# Side-chain swaps in a minibinder designed against Alba

The target is the DNA/RNA-binding protein Alba.

Target sequence: MSKEAKPREREQNSVFVGRRPTMNYVMATMMILNTGEDCTVKARGRAISHAVDVCEILRNRFLKGTEYKDIRLSTEQLEGENGQSNNVSSIEIVLAPPK

Starting binder sequence: DFKADLSDDNVEFPGSDDDGNMTFATAIKFYLVFLKMAIKVGKLLKKAIKDGSKDVPEIRETYIRFSNNAAQALKEIYENHIAQ

Here is the predicted structure of the unmutated complex.
């Protein structure tokens, strides 16, 4: 049996929010929700505020009726450029499409 | 799976405000993206109907959602950028 480490389990219902413009993430999230599937919006550290903005702008202006299904907070341990390990706050916001 | 076909498009936006306000150019791009997606899903829907696929109801709903988003984007362009 070949290795299952290939990206066959790439999560297709997630949008990872970083430093790009807000509307990029709103669009990507709408692409998923429009198929009728839930979308998980993810962010770490300073990008968490941006992820909350993306979800609220989407819900209030672009897909009214979108529901917050779950909001999860955690700490992740990430390797820095120098090989040092850093704890960073992480959020996952699960959105359900409008009915 | 038709959803995988939909996820391959990369669309870049012109600049926008971080509070979600859109310039005219961004609003037009938003409209065009949803129109493009409605057309793409419409082609998939036509094929699915012809093939008798059990996915027809799901594809039809996706088509309707993108079509409605395009229509709403046109309305907002008029209200926010033309009628002012």
């Amino acid at each position: 049996m070949s290795k299952e480490a290939k990206p066959r389990e790439r999560e297709q219902n997630s949008v990872f929010v970083g430093r790009r413009p807000t509307m990029n993430y709103v669009m990507a999230t709408m692409m998923i929700l429009n198929t009728g599937e839930d979308c998980t919006v993810k962010a770490r550290g300073r990008a968490i505020s941006h992820a909350v903005d993306v979800c609220e702008i989407l819900r209030n202006r672009f897909l009214k009726g979108t529901e917050y299904k779950d909001i999860r907070l955690s700490t992740e341990q990430l390797e820095g450029e120098n090989g040092q390990s850093n704890n960073v706050s992480s959020i996952e916001i699960v959105l359900a499409p409008p009915k | 799976d038709f959803k995988a076909d939909l996820s391959d498009d990369n669309v870049e936006f012109p600049g926008s405000d971080d509070d979600g306000n859109m310039t005219f150019a961004t609003a037009i791009k938003f409209y065009l993206v949803f129109l493009k997606m409605a057309i793409k899903v419409g082609k998939l829907l036509k094929k699915a109907i012809k093939d008798g696929s059990k996915d027809v109801p799901e594809i039809r709903e996706t088509y309707i959602r993108f079509s409605n988003n395009a229509a709403q984007a046109l309305k907002e362009i008029y209200e926010n950028h033309i009628a002012q």

All structures and effects on binding described here are computed, so they are best read as plausible estimates and not as measurements.

## Step 1. Arg65Glu

Arg65Glu, in binder helix 3, is predicted to leave the binder holding the target far less tightly. Arg65 lies against target Asn34 and hydrogen-bonds to the backbone of target Pro98, whereas the variant has no reliable placement. Glutamate reverses the charge and cannot donate that hydrogen bond, either of which may matter. The starting design remains the current lead.

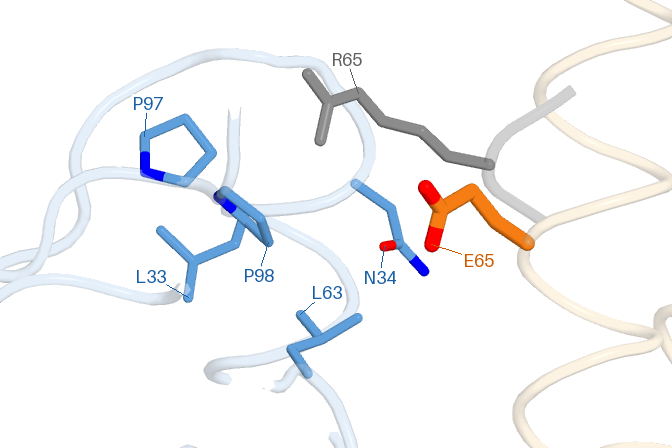
Arg65Glu near target Asn34 and Pro98, with the old side chain in gray, the new one in orange and target residues in blue. These views use one predicted model apiece and draw its polar contacts as dashes; a bond that most other predictions lack is treated as absent in the text.

## Step 2. Val41Ala and Thr62Met

With Val41Ala in helix 2 and Thr62Met in helix 3, the binder's modelled hold loosens sharply. Val41 has no persistent target contact, and Thr62 rests on target Thr35. After the swaps, the binding arrangement is uncertain. Alanine may weaken the binder's own packing, or methionine may fit poorly, but the effects cannot be separated.

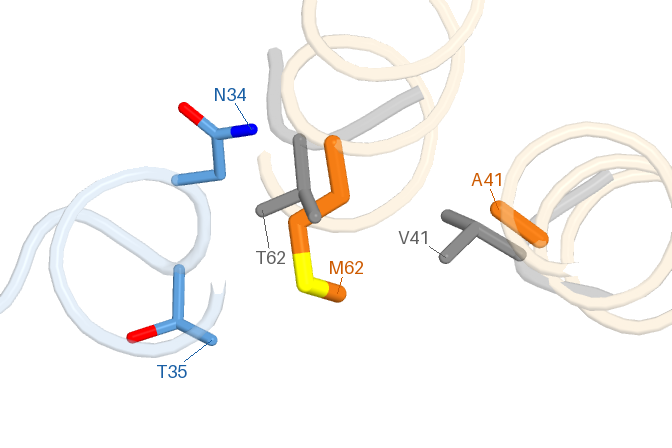
Thr62Met and Val41Ala, with target Asn34 and Thr35.

## Step 3. Thr62Ile

The prediction for Thr62Ile amounts to a neutral change. Isoleucine, which like threonine branches at the beta carbon, keeps the contact with target Thr35, suggesting that the hydroxyl is dispensable. Contacts added elsewhere, including binder Phe34 against target Met31, bring no clear benefit. The swap is not carried forward.

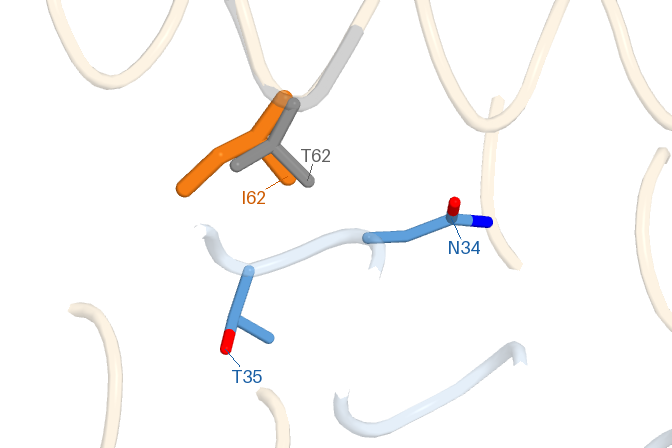
Thr62Ile beside target Asn34 and Thr35.

## Step 4. Glu12Asp

Relative to the current lead, the loop swap Glu12Asp is expected to benefit binding. Glu12 has no lasting partner on the target, but Asp12 hydrogen-bonds to target Asn24, and neighbouring binder Phe13 now also rests against that residue. The shorter side chain plausibly positions the same charge better for the asparagine amide. This variant becomes the current lead.

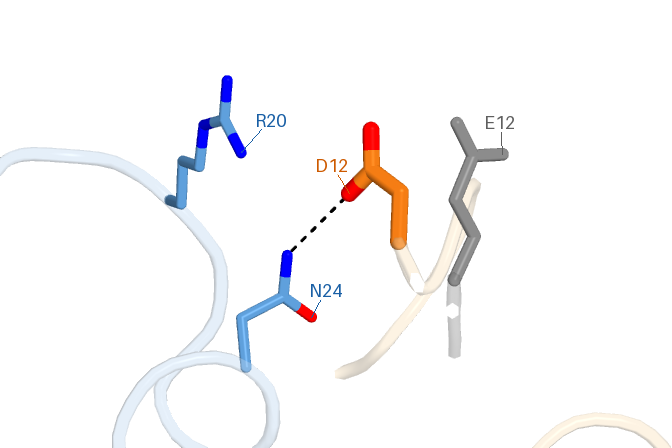
Glu12Asp with target Arg20 and Asn24.

## Step 5. Phe13Tyr

For Phe13Tyr, predicted affinity is sharply down. In the current lead, this loop phenylalanine nestles against target Met23, Asn24 and Met27, while the tyrosine variant cannot be placed with confidence. The added hydroxyl may be hard to accommodate on this largely nonpolar patch, and Phe13 stays.

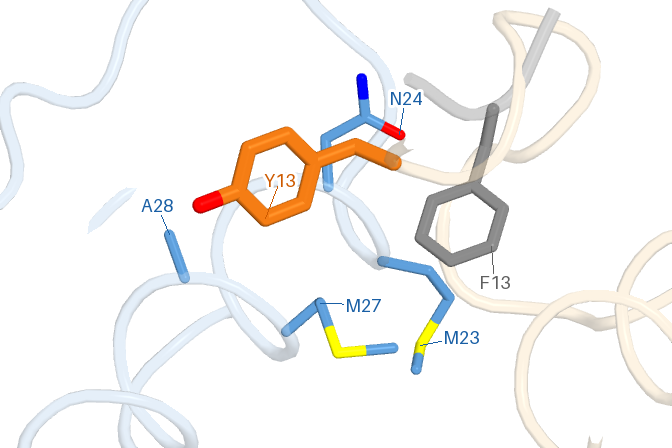
Phe13Tyr laid onto the earlier pose, with target Met23, Asn24 and Met27.

## Step 6. Phe13Leu and Val33Ile

Together, Phe13Leu and Val33Ile are predicted to leave the binder less tightly bound. Leu13 still reaches target Met23 but gives up target Asn24 and Met27. In binder helix 2, Ile33 meets target Met27 as valine does. Loss of the broad aromatic ring is the likelier cause, although neither swap is tested alone. Both are dropped.

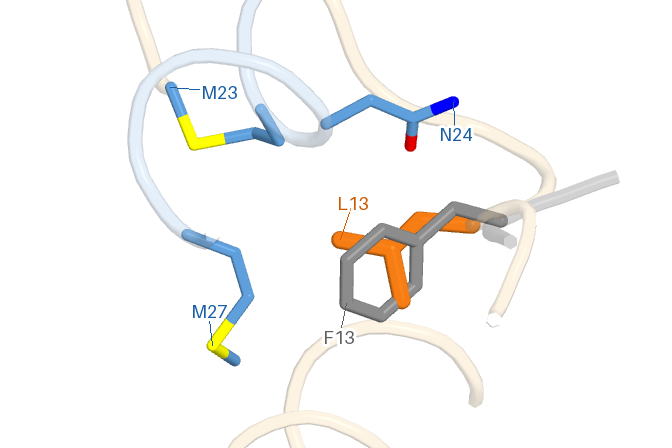
Phe13Leu with target Met23, Asn24 and Met27.

## Step 7. Ser7Asp and Ser16Gly

With the loop swaps Ser7Asp and Ser16Gly, the computed hold on the target loosens. Neither position makes a steady target contact before or after, so direct contacts do not explain the result. The binder does shift on the target, perhaps through altered loop charge or flexibility. Both serines are retained.

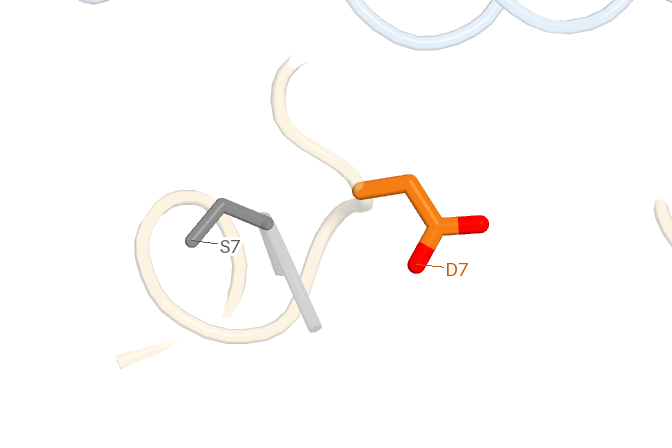
Ser7Asp, with the old binder laid onto the new pose and no target residue close enough to draw.

## Step 8. Phe13Ile and Gly20Ser

The predicted result of Phe13Ile with Gly20Ser is a large setback. Ile13 loses the ring's contacts with target Met23, Asn24 and Met27. The loop backbone at Gly20 hydrogen-bonds to target Arg61, which Ser20 only grazes. The binder shifts, and its Met22 leaves target Phe62. Losing either the ring or glycine's backbone freedom could be responsible, and neither swap is kept.

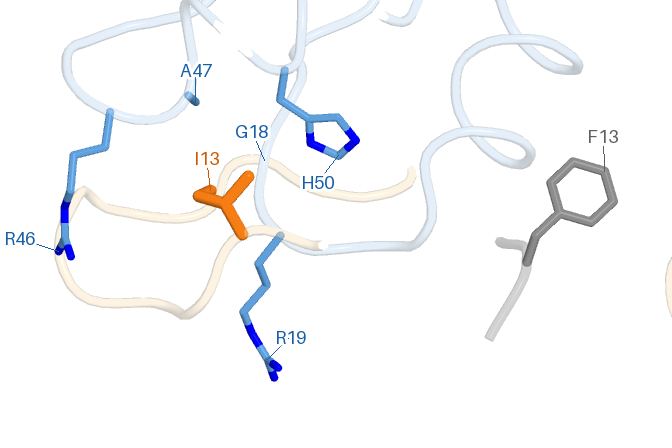
Phe13Ile, with the old binder laid onto the new pose and target Arg19, Arg46 and His50 among the residues drawn.

## Step 9. Met37Trp

Compared with the current lead, Met37Trp in helix 2 is expected to be highly detrimental to binding. Binder Met37 lies against target Met31, but with tryptophan no dependable complex emerges. A rigid, bulky indole probably cannot fit where a flexible methionine does, and the swap is set aside.

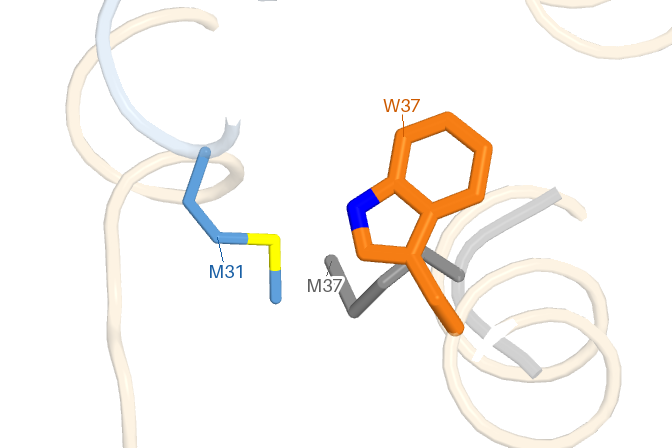
Met37Trp laid onto the earlier pose, with target Met31.

## Step 10. Glu76Arg

For Glu76Arg in helix 3, predicted affinity is up. Glu76 forms a salt bridge with target Arg61. Arg76 instead hydrogen-bonds to that residue's backbone and leans on target Phe62, while the backbone of binder Asp19 gains a hydrogen bond to target Arg61. In this sequence, the new contacts apparently outweigh the lost charge pair. The variant becomes the current lead, carrying Asp12 and Arg76.

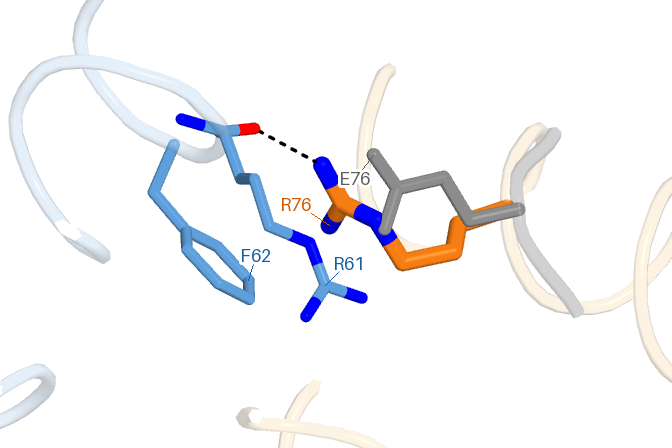
Glu76Arg with target Arg61 and Phe62.

## Step 11. Asp19Asn

The loop swap Asp19Asn is predicted to leave the binder far less tightly bound. The backbone hydrogen bond to target Arg61 disappears, and the binder sits differently on the target. Because asparagine offers the same backbone, the effect is probably indirect: the negative charge may help shape the loop or draw it toward the arginine. Asp19 is kept.

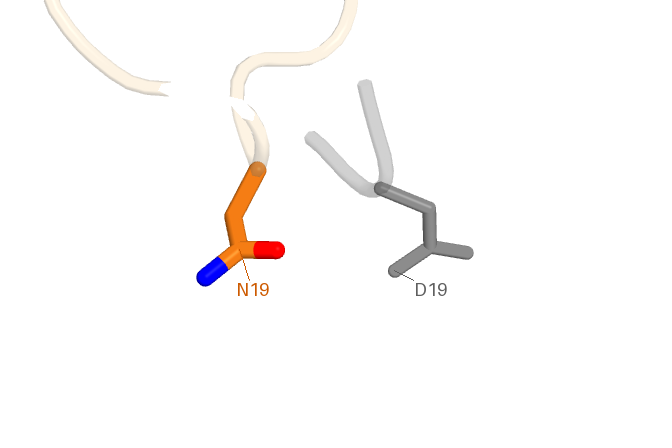
Asp19Asn, with the old binder laid onto the new pose and no target residue near enough to show.

## Step 12. Thr23Ser and Glu58Lys

With Thr23Ser in a loop and Glu58Lys in helix 3, the binder's modelled hold loosens greatly. Thr23 has no consistent target contact and Glu58 only brushes target Thr35, yet the variant finds no convincing placement. These sparse contacts do not explain the loss or show which swap causes it. The current lead stands.

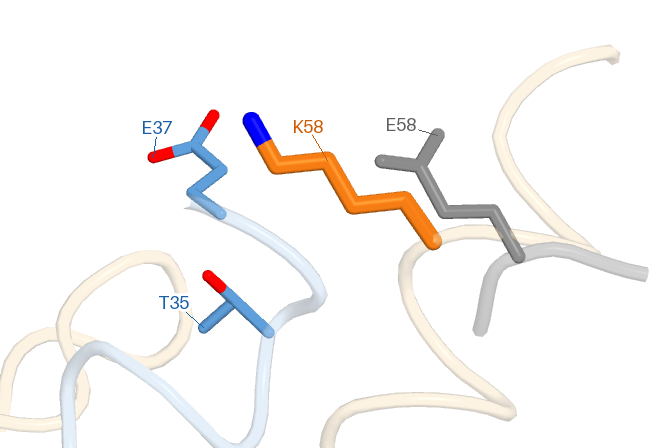
Glu58Lys laid onto the earlier pose, with target Thr35 and Glu37.

## Step 13. Thr62Leu

The prediction for Thr62Leu is a major setback. In the current lead, Thr62 only skims target Asn34 and Thr35, but leucine leaves the binder's position unresolved. Since its isomer isoleucine is tolerated in the starting design, beta branching may matter more here than polarity. Threonine stays.

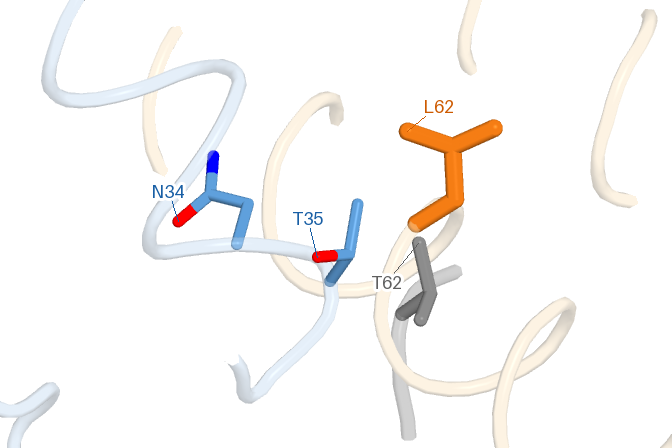
Thr62Leu laid onto the earlier pose, with target Asn34 and Thr35.

## Step 14. Asn69Ser and Arg76Glu

Relative to the current lead, Asn69Ser and Arg76Glu in helix 3 are expected to benefit binding greatly. Ser69 keeps the hydrogen bond to target Asn34 but no longer presses on target Met30. Glu76 restores the salt bridge with target Arg61 and also lies against target Phe62. Elsewhere, binder Gln72 engages target Phe62 and the target Arg61 backbone, and binder Phe34 reaches target Met31, although binder Phe13 loses a backbone hydrogen bond to target Asn24.

This variant becomes the current lead. It differs from the step 4 design only by Ser69, so serine appears beneficial when position 76 is glutamate, perhaps because its small size lets the helix settle closer.

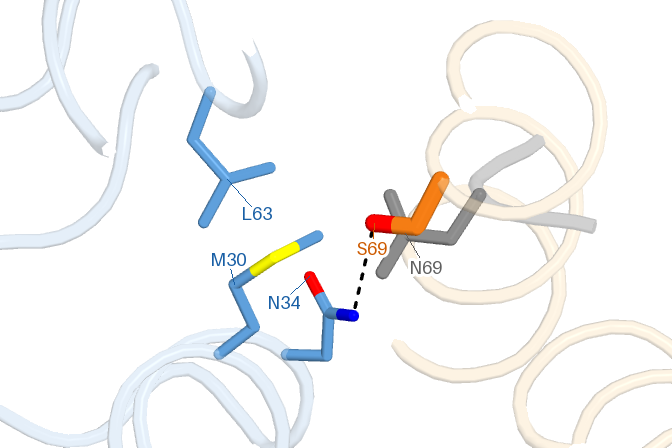
Asn69Ser with target Met30, Asn34 and Leu63.

## Step 15. Thr62His

For Thr62His, computed affinity is steeply down. Where threonine makes only light contact, histidine hydrogen-bonds to the backbone of target Asn34 and rests on target Thr35, but the binder shifts. The ring may gain these contacts at the expense of the overall fit, consistent with a preference for beta-branched residues here. The swap is discarded.

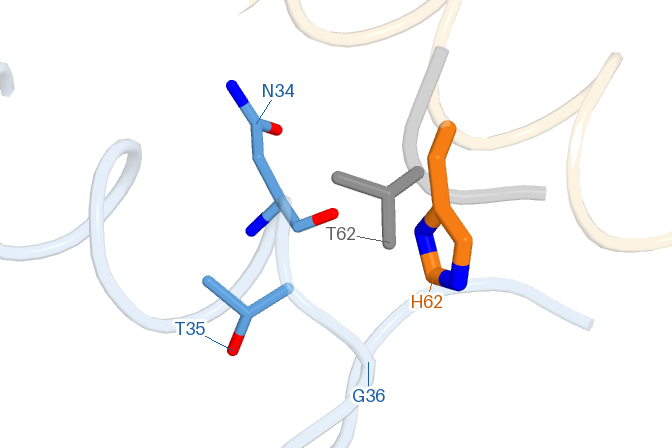
Thr62His with target Asn34, Thr35 and Gly36.

## Step 16. Asp17Tyr

Asp17Tyr is predicted to leave the binder holding the target much less tightly. In its loop, Asp17 just grazes target Thr22. Tyr17 instead lies against target His50 and makes a backbone hydrogen bond to target Asp53, while binder Asp18 gains hydrogen bonds to target Thr22. The binder also shifts, so the new contacts may come with a poorer overall arrangement. Asp17 is retained.

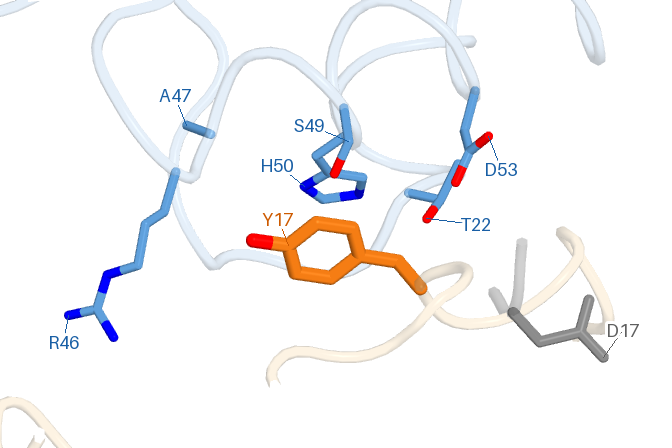
Asp17Tyr, with the old binder laid onto the new pose near target Thr22, His50 and Asp53.

## Step 17. Phe34Tyr

With Phe34Tyr in helix 2, the predicted hold loosens severely. The ring keeps its contacts with target Met27, Met30 and Met31 and adds a hydrogen bond to the target Met27 backbone. Binder Asp12 and Phe13 also regain hydrogen bonds to target Asn24. The contacts alone do not explain the loss, though burying a hydroxyl among methionines may cost more than its bond repays. Phe34 stays.

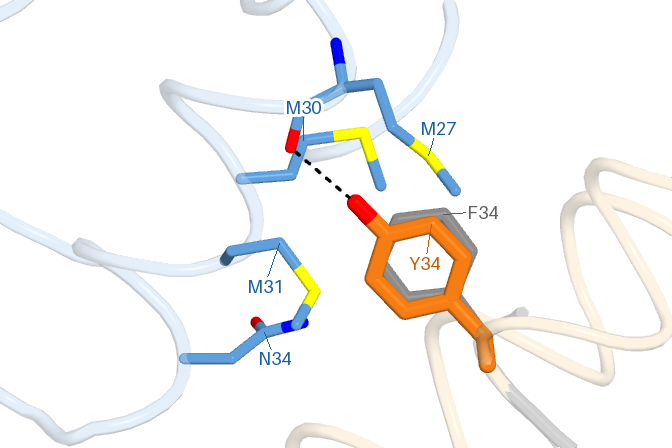
Phe34Tyr with target Met27, Met30, Met31 and Asn34.

## Step 18. Glu76Arg

The prediction for Glu76Arg, now alongside Ser69, is a large setback. Glu76 pairs with target Arg61 and rests on target Phe62, whereas Arg76 scarcely reaches either. The binder shifts, and its Asp19 loses the backbone hydrogen bond to target Arg61. The same swap is favorable alongside Asn69 in step 10, suggesting that residue 69 influences how the helix sits and hence which side chain suits position 76. Glu76 is kept.

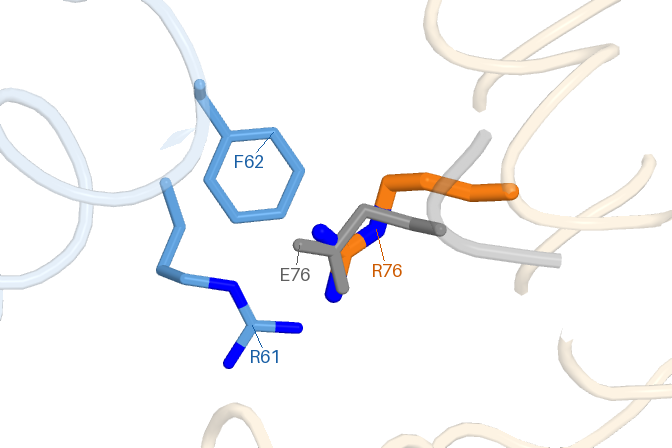
Glu76Arg beside target Arg61 and Phe62.

## The best design and what the predictions favor

The best design is that of step 14. It carries Glu12Asp and Asn69Ser, has a confidently modelled interface and is predicted to bind far better than the start.

Final binder sequence: DFKADLSDDNVDFPGSDDDGNMTFATAIKFYLVFLKMAIKVGKLLKKAIKDGSKDVPEIRETYIRFSNSAAQALKEIYENHIAQ

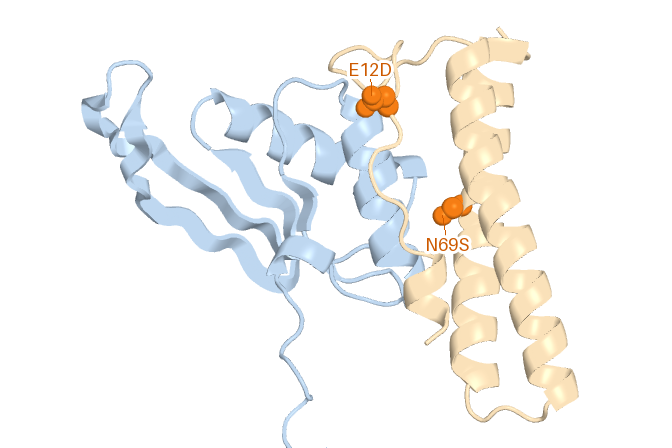
The whole final complex, with the target in pale blue, the binder in pale orange and the changed side chains, Asp12 and Ser69, as orange spheres.

The predictions favor nonpolar side chains over the target's methionine-rich helix, which presents Met23, Met27, Met30 and Met31. Binder Phe13, Phe30, Val33, Phe34 and Met37 cover this surface. Phenylalanine is preferred to tyrosine at positions 13 and 34, and methionine to tryptophan at 37. Aliphatic replacements at 13 also fare poorly, though they are tested only alongside other swaps.

Around this patch, the favored design anchors polar groups on the target. Binder Arg65 bonds to the backbone of target Pro98, a small Ser69 bonds to target Asn34, and the backbone of binder Asp19 and Gly20 holds target Arg61. With Ser69 present, position 76 favors glutamate, which pairs with that arginine. Aspartate is preferred to glutamate at binder position 12, although its hydrogen bond does not persist in the final model.

The predictions argue against leucine or histidine at binder position 62, where beta-branched threonine or isoleucine fits, and against Asp17Tyr and Asp19Asn in the loop. They also disfavor swaps that move the binder from its seat, even when those swaps add local contacts.